A helical minibinder against a Streptosporangium pentapeptide repeat protein

The target was a pentapeptide repeat-containing protein from Streptosporangium, possibly a single domain of it. Its site consisted mostly of loops and offered an acidic stretch, a hydrophobic patch and several basic side chains. Binding was never measured, so every structure and outcome described here is a computational prediction.

Target sequence: MACLDLELGASAVCGYQPSMRTLDVGWITCAVSPECTGSARQPYGRCLAHLDPGELDEVVHRLSPGSAVDLRATTVSRCLLERILTATKGYLGRARFDWASFPESARFGDVVFGGDVSFDHARFQRLASFCDARFAGNVSFGEARFAEELSLHGVTVAGHAAFDRVTIGSDALFGGAVFGRTASFESADFHGFVAFDGTRFTGDATFRGCRFRRMVSFRKARFGGLAGFEAARFAAGGYLTPISVGRHLTLAGAWAGRDLDLTAHGCSVDLRRLRVSGRLTVRLTDAEADLEGATLRGPATVSGKGAARVTSLHGVDSEELELACLDLSACRFTEILHPERLRLRDCALAAAPRGARALRWWSRRRSPDH

Starting binder, 71 residues: MRRRRRFRRRMRRILKKIFDTFIDLYDYIELFLSNTDNEDKREFLLRMMVKPIRRIIWLLKKLIEVIEEFL

Modelled complex:
């Protein structure tokens, strides 16, 4: 089986084109072997991992602050990464790491990415650290896999950040990170502890379908817009307190296997069909919550401060639910499965305008023993 | 562009990060001391104390580098 002499698509003279012949990638692949799909560096025809030492020296000597880098499907050793970062003084332009492999600890601390960055499908075998890195554009880790810890502590992303369907085998740290536009963690799978402590989501943040297998913390997190946790799974529970949410917090259809603690100030909260196996604690300040269809298996407390309301308990199935200091005057109480297990304390109740049977039940609950 | 002005900005930035990280550490220590028999929560809180400590050490190393560059 003789290969043609033309390196850029080993068969290009024969009508082959890189994109047409290898449509599952979108770049000219490394000529070292048929199995290597690393992005080929001109004029060598091989990826940076397969250059000989002299060739690599030439490539590195041409790098400068702001250089674009292309390491798609390339094995990026610690040494290769350190050489690139040294030659660029930690300032990269557009950076492409799609399908790249990092067999050793990958250290991007303090690196400035001046253009868009992709780590889509990248594989990190050890620690991946981006502490205090700055992304001037968009960054994507779509479907990336981290065998161990990921740290984005103190990172700043001016553009959009995507972590859709990432798998992280150990702890994931986002403390103090700033996401300047949208941040998406849709269907991400977190196997270790997760910390978003003090993280600022300037735009919308979505964790739809996220799996938090161990404890997660959002203490002091700030959501400028939507904080979406639809169908998220908090297997060991989590801290969503104290948090700041600018528009809307939703945990609709979410599940918590242990305790779940949350606060809300000045926003709407959607807890429809929320399922909690352990203790639920909800503190509302000048906020409203909808608990329609929630299933609460442990002790649950929803308490208010200021103009705090619950808009619906329709279809709630709770073992022990206390509602304290809330405006319930517009709350729907229909179809509650175990109304005798509901406790009210210092709540405002509807003054029934006319003979509604549900309102009579409501009136009996207003002052349960006084 | 004075070398002193750049040095001052870098120093203030690193010091602010150290202070903020120390506040995070303090918060987790207080949460740990005020709690809890739940084993998963205890392990979580202990790890959340260790990570800020490692970050502070890393930031102190950066601070030393900045000072040495100015000398």
């Amino acid at each position: 089986m003789a290969c043609l002499d033309l390196e850029l698509g080993a068969s290009a003279v024969c009508g082959y084109q890189p994109s047409m012949r290898t449509l599952d990638v979108g770049w000219i692949t490394c000529a070292v072997s048929p199995e290597c799909t690393g992005s080929a560096r001109q004029p060598y025809g091989r990826c940076l991992a397969h250059l000989d030492p002299g060739e690599l020296d030439e490539v590195v000597h041409r790098l400068s602050p702001g250089s674009a880098v292309d390491l798609r499907a390339t094995t990026v050793s610690r040494c290769l990464l350190e050489r690139i970062l040294t030659a660029t003084k930690g300032y990269l332009g557009r950076a492409r790491f799609d399908w790249a492999s990092f067999p050793e600890s990958a250290r991007f601390g303090d690196v400035v990415f001046g253009g868009d960055v992709s780590f889509d499908h990248a594989r990190f075998q050890r620690l991946a650290s981006f502490c205090d890195a700055r992304f001037a554009g968009n960054v994507s880790f779509g479907e990336a896999r981290f065998a161990e810890e990921l740290s984005l502590h103190g990172v700043t992303v001016a553009g959009h950040a995507a972590f859709d369907r990432v798998t992280i085998g150990s702890d994931a740290l986002f403390g103090g990170a700033v996401f300047g536009r949208t941040a998406s963690f849709e269907s991400a799978d977190f196997h270790g502890f997760v910390a978003f402590d003090g993280t600022r989501f300037t735009g919308d943040a979505t964790f739809r379908g996220c799996r938090f297998r161990r404890m997660v913390s959002f203490r002091k997190a700030r959501f400028g817009g939507l904080a979406g946790f639809e169908a998220a799974r908090f297997a060991a529970g989590g801290y969503l307190t104290p948090i700041s949410v600018g528009r809307h917090l939703t945990l609709a259809g979410a599940w918590a296997g242990r305790d779940l603690d949350l606060t809300a100030h000045g926003c709407s909260v959607d807890l429809r069909r929320l399922r909690v196996s352990g203790r639920l604690t909800v503190r509302l300040t000048d906020a409203e919550a909808d608990l329609e269809g929630a299933t609460l298996r442990g002790p649950a407390t929803v308490s208010g401060k200021g103009a705090a309301r619950v808009t619906s308990l329709h279809g709630v199935d709770s073992e022990e639910l206390e509602l304290a200091c809330l405006d319930l005057s517009a709350c729907r109480f229909t179809e509650i499965l175990h109304p005798e297990r509901l406790r009210l304390r210092d709540c405002a109740l509807a003054a029934a305008p006319r003979g509604a049977r549900a309102l009579r039940w409501w009136s009996r609950r207003r002052s349960p023993d006084h | 562009m004075r070398r002193r002005r750049r040095f001052r900005r870098r120093m203030r930035r690193i010091l602010k990060k150290i202070f903020d990280t120390f506040i995070d550490l303090y918060d987790y220590i207080e949460l740990f001391l005020s709690n809890t028999d739940n084993e998963d929560k205890r392990e979580f809180l202990l790890r959340m104390m260790v990570k800020p400590i490692r970050r502070i050490i890393w930031l102190l190393k950066k601070l030393i580098e900045v000072i040495e560059e100015f000398l």

The binder engaged the site with two helices. From helix 2, Arg47, Lys51, Arg55 and Lys62 met the target's acidic residues Asp110, Asp132, Glu149 and Asp171, while Phe44 lay on the target patch formed by Phe193, Met215, Ser217 and Tyr239. From helix 1, Lys17, Asp27 and Tyr28 reached target Asp132, Lys220 and Asp197, respectively.

1. Phe44Ile/Arg55Lys was predicted to be strongly deleterious relative to the starting design. The variant could not be placed reliably on the target. Isoleucine removed the ring that covered the hydrophobic patch, and lysine replaced the guanidinium bonded to target Asp132 and His153. Either loss might have been responsible.

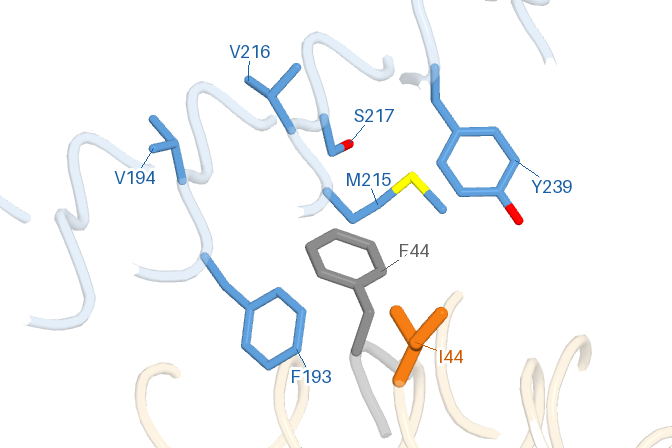
Phe44Ile overlaid on the earlier pose, with the old side chain gray, the new one orange, and target Phe193, Met215, Ser217 and Tyr239 blue. Each close-up shows one of several predicted models, with close polar atoms joined by dashes; the discussion ignores those that don't recur across predictions.

2. Asp24Asn/Arg55Tyr ranked higher and became the running best. On helix 1, Asp24 had only grazed target Lys220, whereas Asn24 hydrogen-bonded to target Asp197, a better partner for an amide than for another carboxylate. Tyr55 exchanged the salt bridge to target Asp132 for a hydrogen bond and rested against Cys131, Asp132 and His153. The contributions of the two mutations were not separated.

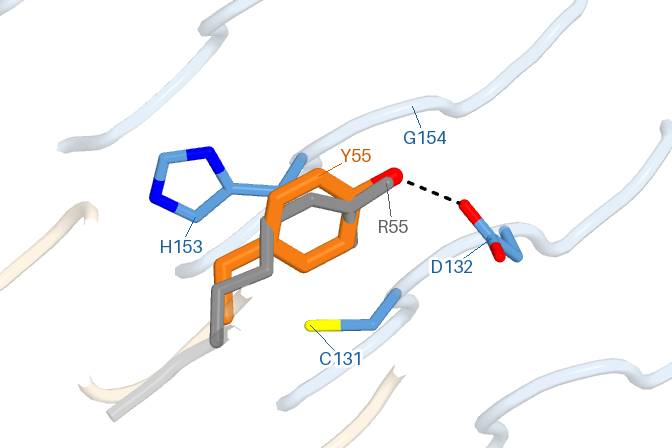
Arg55Tyr with target Cys131, Asp132, His153 and Gly154.

3. Tyr55Ala ranked far lower. Alanine made no lasting contact, the binder shifted, and its Asn24, Tyr28 and Phe44 lost contacts with target Asp197, Ser217 and Tyr239, respectively. These distant losses suggested that the tyrosine helped to hold both helices in position.

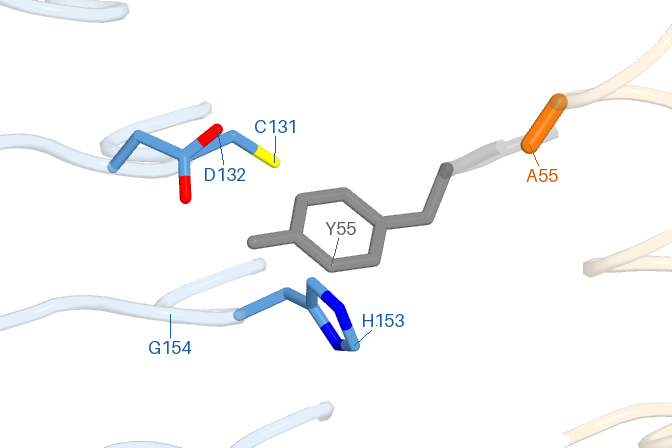
Tyr55Ala with target Cys131, Asp132, His153 and Gly154.

4. The calculation strongly disfavored Asp27Gly/Lys41Val/Trp58Ile, and no dependable binding mode emerged. Previously, Asp27 had formed salt bridges with target Arg219 and Lys220, Lys41 had leaned on target Met215 and Tyr239, and Trp58 had covered target Gly109, Asp110, Cys131 and Asp132. All three replacements were smaller, and glycine can also loosen a helix, so no single cause stood out.

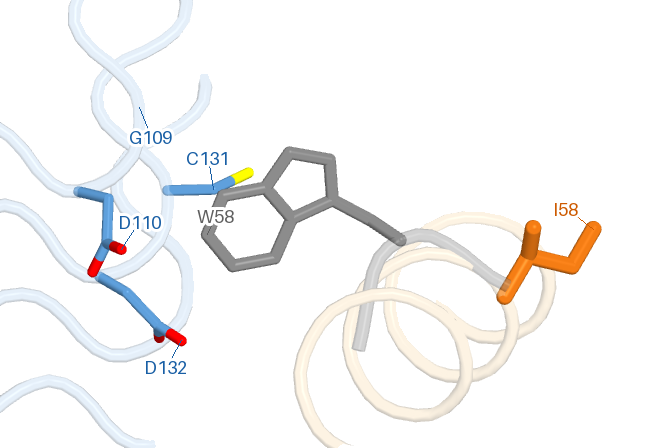
Trp58Ile overlaid on the earlier pose, with target Gly109, Asp110, Cys131 and Asp132.

5. Lys17Ile/Tyr55Asn was computed to be highly unfavorable, leaving the binder's position uncertain. Both original residues had engaged target Asp132, Lys17 through a salt bridge and Tyr55 through packing and a hydrogen bond. Removing the charge and the ring together probably weakened each helix's hold on that loop.

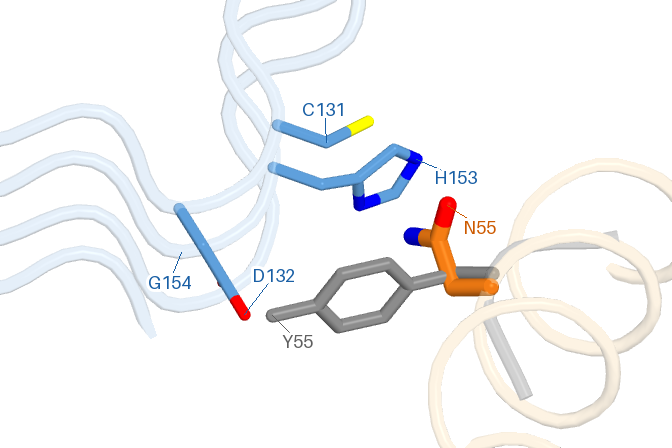
Tyr55Asn overlaid on the earlier pose, with target Cys131, Asp132 and His153.

6. Asp40Tyr/Phe44Met was predicted to be very harmful. Tyr40 lay against target Arg258 in place of the aspartate's salt bridge to Arg214, with which binder Glu43 also stopped pairing. Met44 still touched target Phe193 and Met215 but missed Ser217 and Tyr239. A flexible chain may have covered this patch less well than a ring, although the lost charge pairs could equally explain the result.

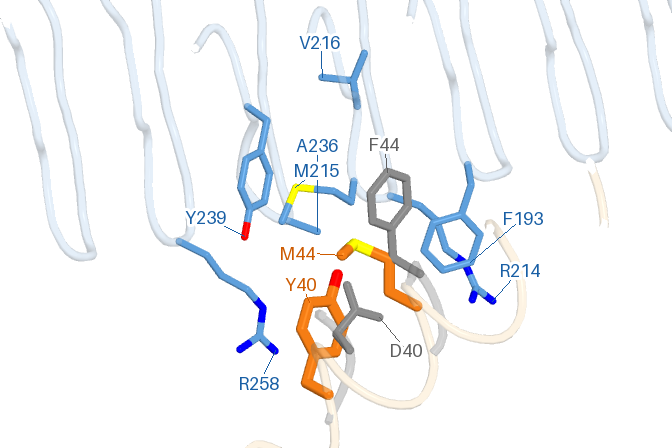
Asp40Tyr/Phe44Met with target Phe193, Arg214, Met215, Tyr239 and Arg258.

7. Lys41Phe ranked far below the running best. The lysine, early in helix 2, had rested on target Met215 and Tyr239, whereas the variant found no reliable placement. Such neighbors would ordinarily suit an aromatic ring, so the contacts did not explain the outcome.

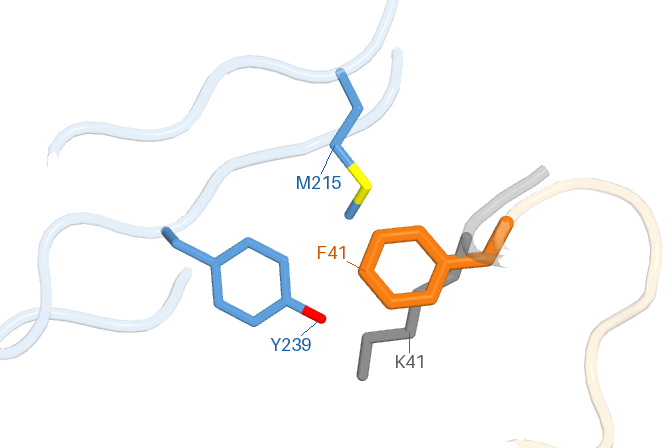
Lys41Phe overlaid on the earlier pose, with target Met215 and Tyr239.

8. Glu65Arg was predicted to be beneficial and was carried forward. Near the end of helix 2, the glutamate had made no persistent contact, but arginine formed a salt bridge with target Asp110. A long, positive side chain apparently suited this acidic edge of the site, even though binder Tyr55 lost its packing against target Asp132.

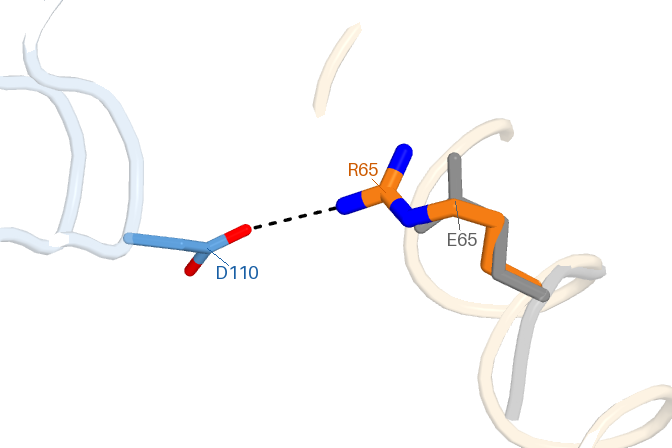
Glu65Arg with target Asp110.

9. Asp40Glu/Pro52Asp/Trp58Phe was favored by the calculation and became the running best. Asp40 had by then been pairing with target Arg258. The longer Glu40 paired with target Arg214, hydrogen-bonded to the Met215 backbone and fitted against Phe193, Met215 and Ala236. Asp52 only brushed target His153, though removing a proline, which had made no regular contact, may have steadied helix 2. Phe58 kept the tryptophan's contacts with target Gly109, Cys131 and Asp132 but left Asp110. No mutation could be credited individually.

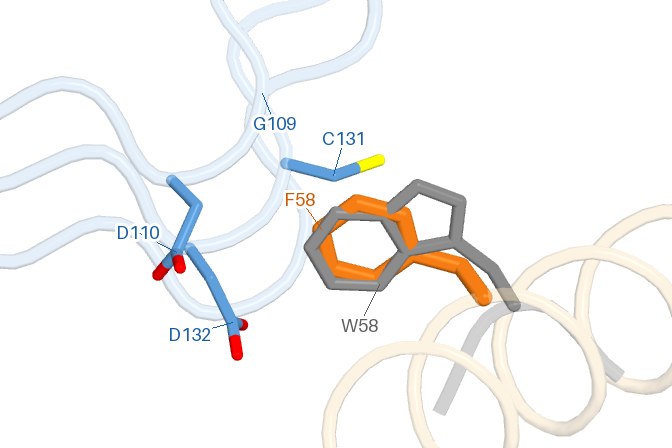
Trp58Phe with target Gly109, Asp110, Cys131 and Asp132.

10. Asn24Gln/Lys51Arg/Leu59Tyr ranked lower. Gln24 gave up the hydrogen bond that Asn24 had come to make with target Arg219. Arg51 retained salt bridges to target Glu149 and Asp171 without the lysine's close packing against them, while Tyr59 gained a hydrogen bond to target Asp132 and contact with His153. Binder Lys17, Asp27 and Glu40 also lost contacts, suggesting that the larger side chains disturbed the wider fit.

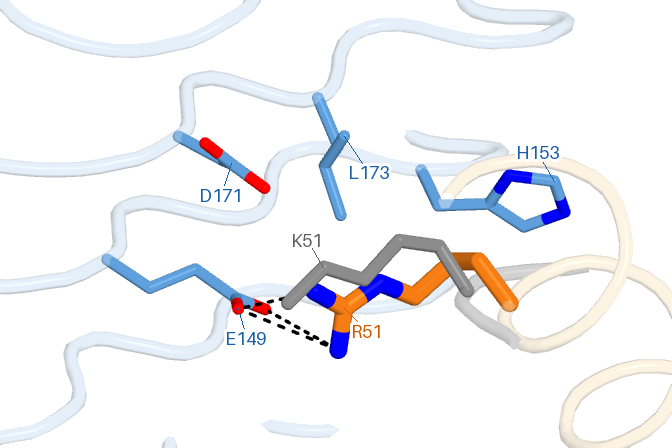
Lys51Arg with target Glu149, His153, Asp171 and Leu173.

11. Glu43Ala/Ile53Thr was predicted to be neutral and was not retained. Ala43 still touched target Phe193 but lacked the salt bridge to Arg214, and position 53 stayed out of the interface. The bridge seemed dispensable, perhaps because binder Glu40 paired with the same arginine.

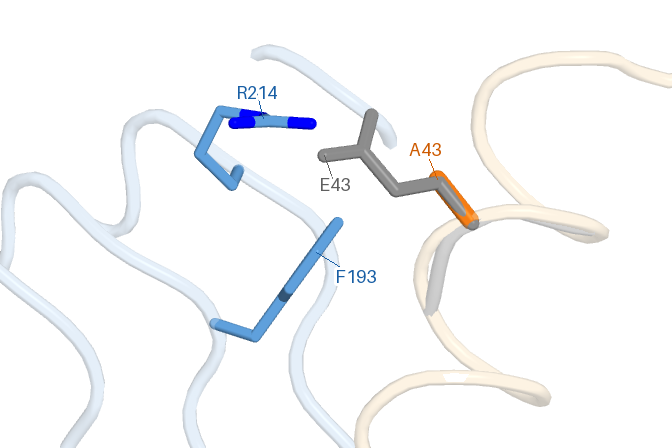
Glu43Ala with target Phe193 and Arg214.

12. Glu39Asp/Lys41Gln ranked about level with the running best, which stood. Neither acid at position 39 engaged the target. Gln41 reproduced the lysine's packing against target Met215 and Tyr239 and its hydrogen bond to Tyr239, implying that a positive charge was unnecessary there.

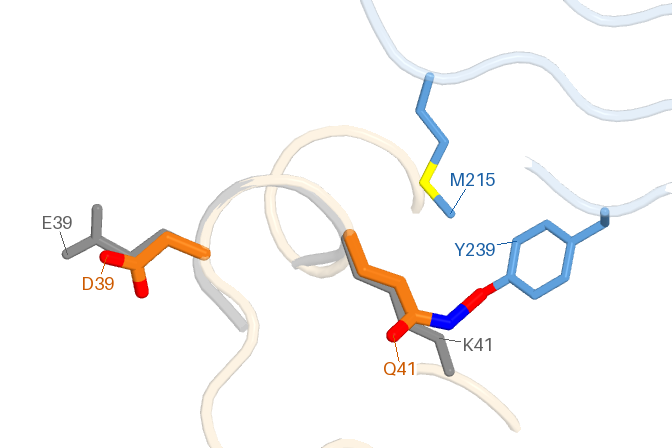
Glu39Asp/Lys41Gln with target Met215 and Tyr239.

13. Asp37Leu/Lys61Arg/Glu68Lys was computed to make little difference and was set aside. Position 37 in the binder's loop and positions 61 and 68 on helix 2 had no stable target contact before or after. Elsewhere, binder Arg54 gained a salt bridge to target Glu149, and binder Leu31 lost contact with target Arg219.

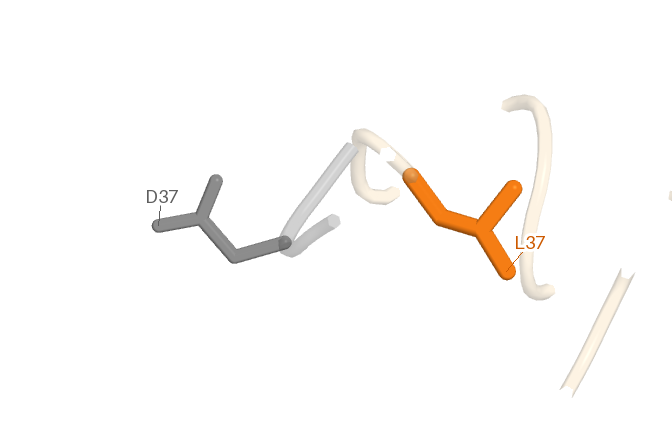
Asp37Leu, with the old binder overlaid on the new pose and no target residue near enough to draw.

14. Lys41Gln/Glu43Ala was predicted to be harmless but brought no gain, so the running best remained. Gln41 again preserved the contacts with target Met215 and Tyr239, and Ala43 kept target Phe193 while releasing Arg214. The two charges thus appeared expendable even together.

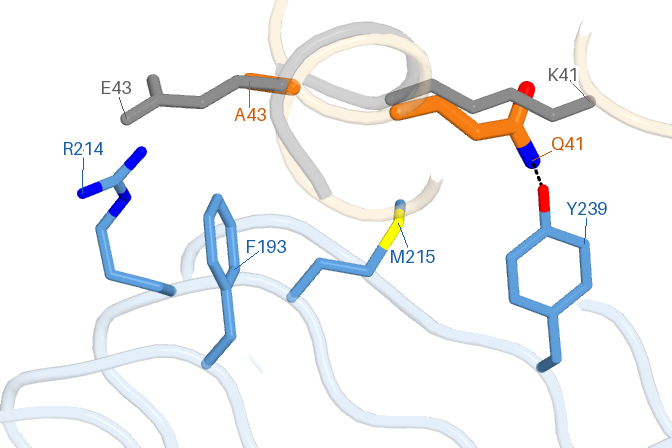
Lys41Gln/Glu43Ala with target Phe193, Arg214, Met215 and Tyr239.

15. Lys41Phe/Lys51Tyr ranked about the same and was not adopted. Phe41 touched target Met215 but lost Tyr239. Tyr51 lay along target Glu149, Asp171 and Leu173 as lysine had, with a hydrogen bond to Asp171 replacing the salt bridges. Since Lys41Phe alone had been strongly disfavored in variant 7, its effect seemed to depend on context, whether Tyr51 or the mutations adopted in between.

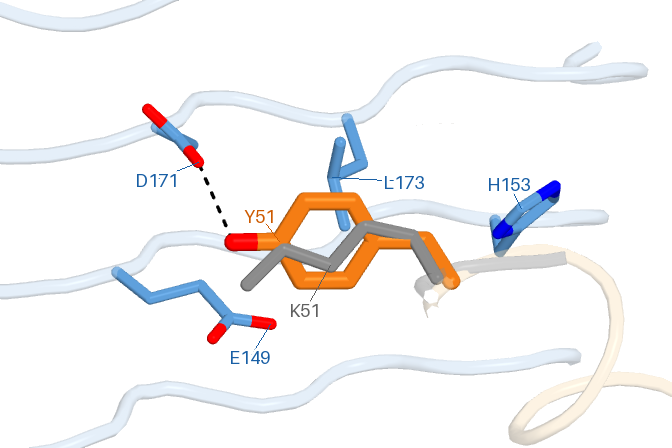
Lys51Tyr with target Glu149, His153, Asp171 and Leu173.

The best design overall was variant 9, carrying Asp24Asn/Asp40Glu/Pro52Asp/Arg55Tyr/Trp58Phe/Glu65Arg. It ranked far above the starting design, and its interface was predicted with confidence.

Final sequence: MRRRRRFRRRMRRILKKIFDTFINLYDYIELFLSNTDNEEKREFLLRMMVKDIRYIIFLLKKLIRVIEEFL

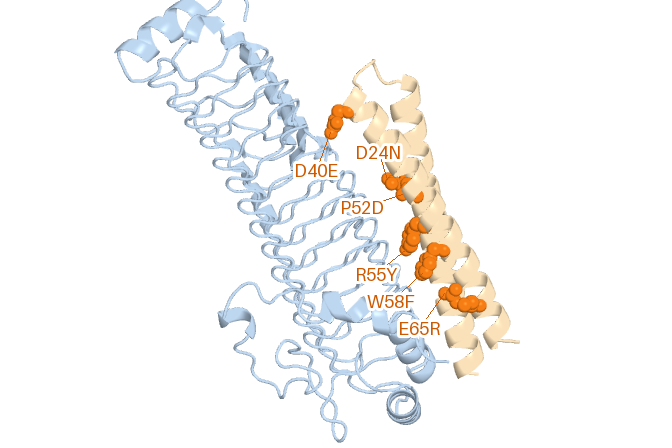
The final complex, with the target pale blue, the binder pale orange and side chains that differ from the start as orange spheres.

For this target, the predictions favored a helix presenting aromatic rings among complementary charges. The clearest single effects were the need for more than alanine at binder Tyr55, beside target Cys131, Asp132 and His153, and the benefit of Arg65 opposite target Asp110. The favored designs also kept Phe44 on the hydrophobic patch and an aromatic residue at 58, although these were only changed alongside other positions.

Around those rings, the best design set Lys17, Arg47, Lys51 and Lys62 against the target's acidic stretch, and Asp27 and Glu40 against its basic residues, with Asn24 and Tyr28 supplying hydrogen bonds. In that setting, the charges at binder positions 41, 43 and 51 could be replaced with little predicted change. The calculations argued against removing the ring at 55, against combinations that removed those at 44 or 58, and against enlarging 24, 51 and 59 together, while phenylalanine at 41 remained a risk that depended on the surrounding sequence.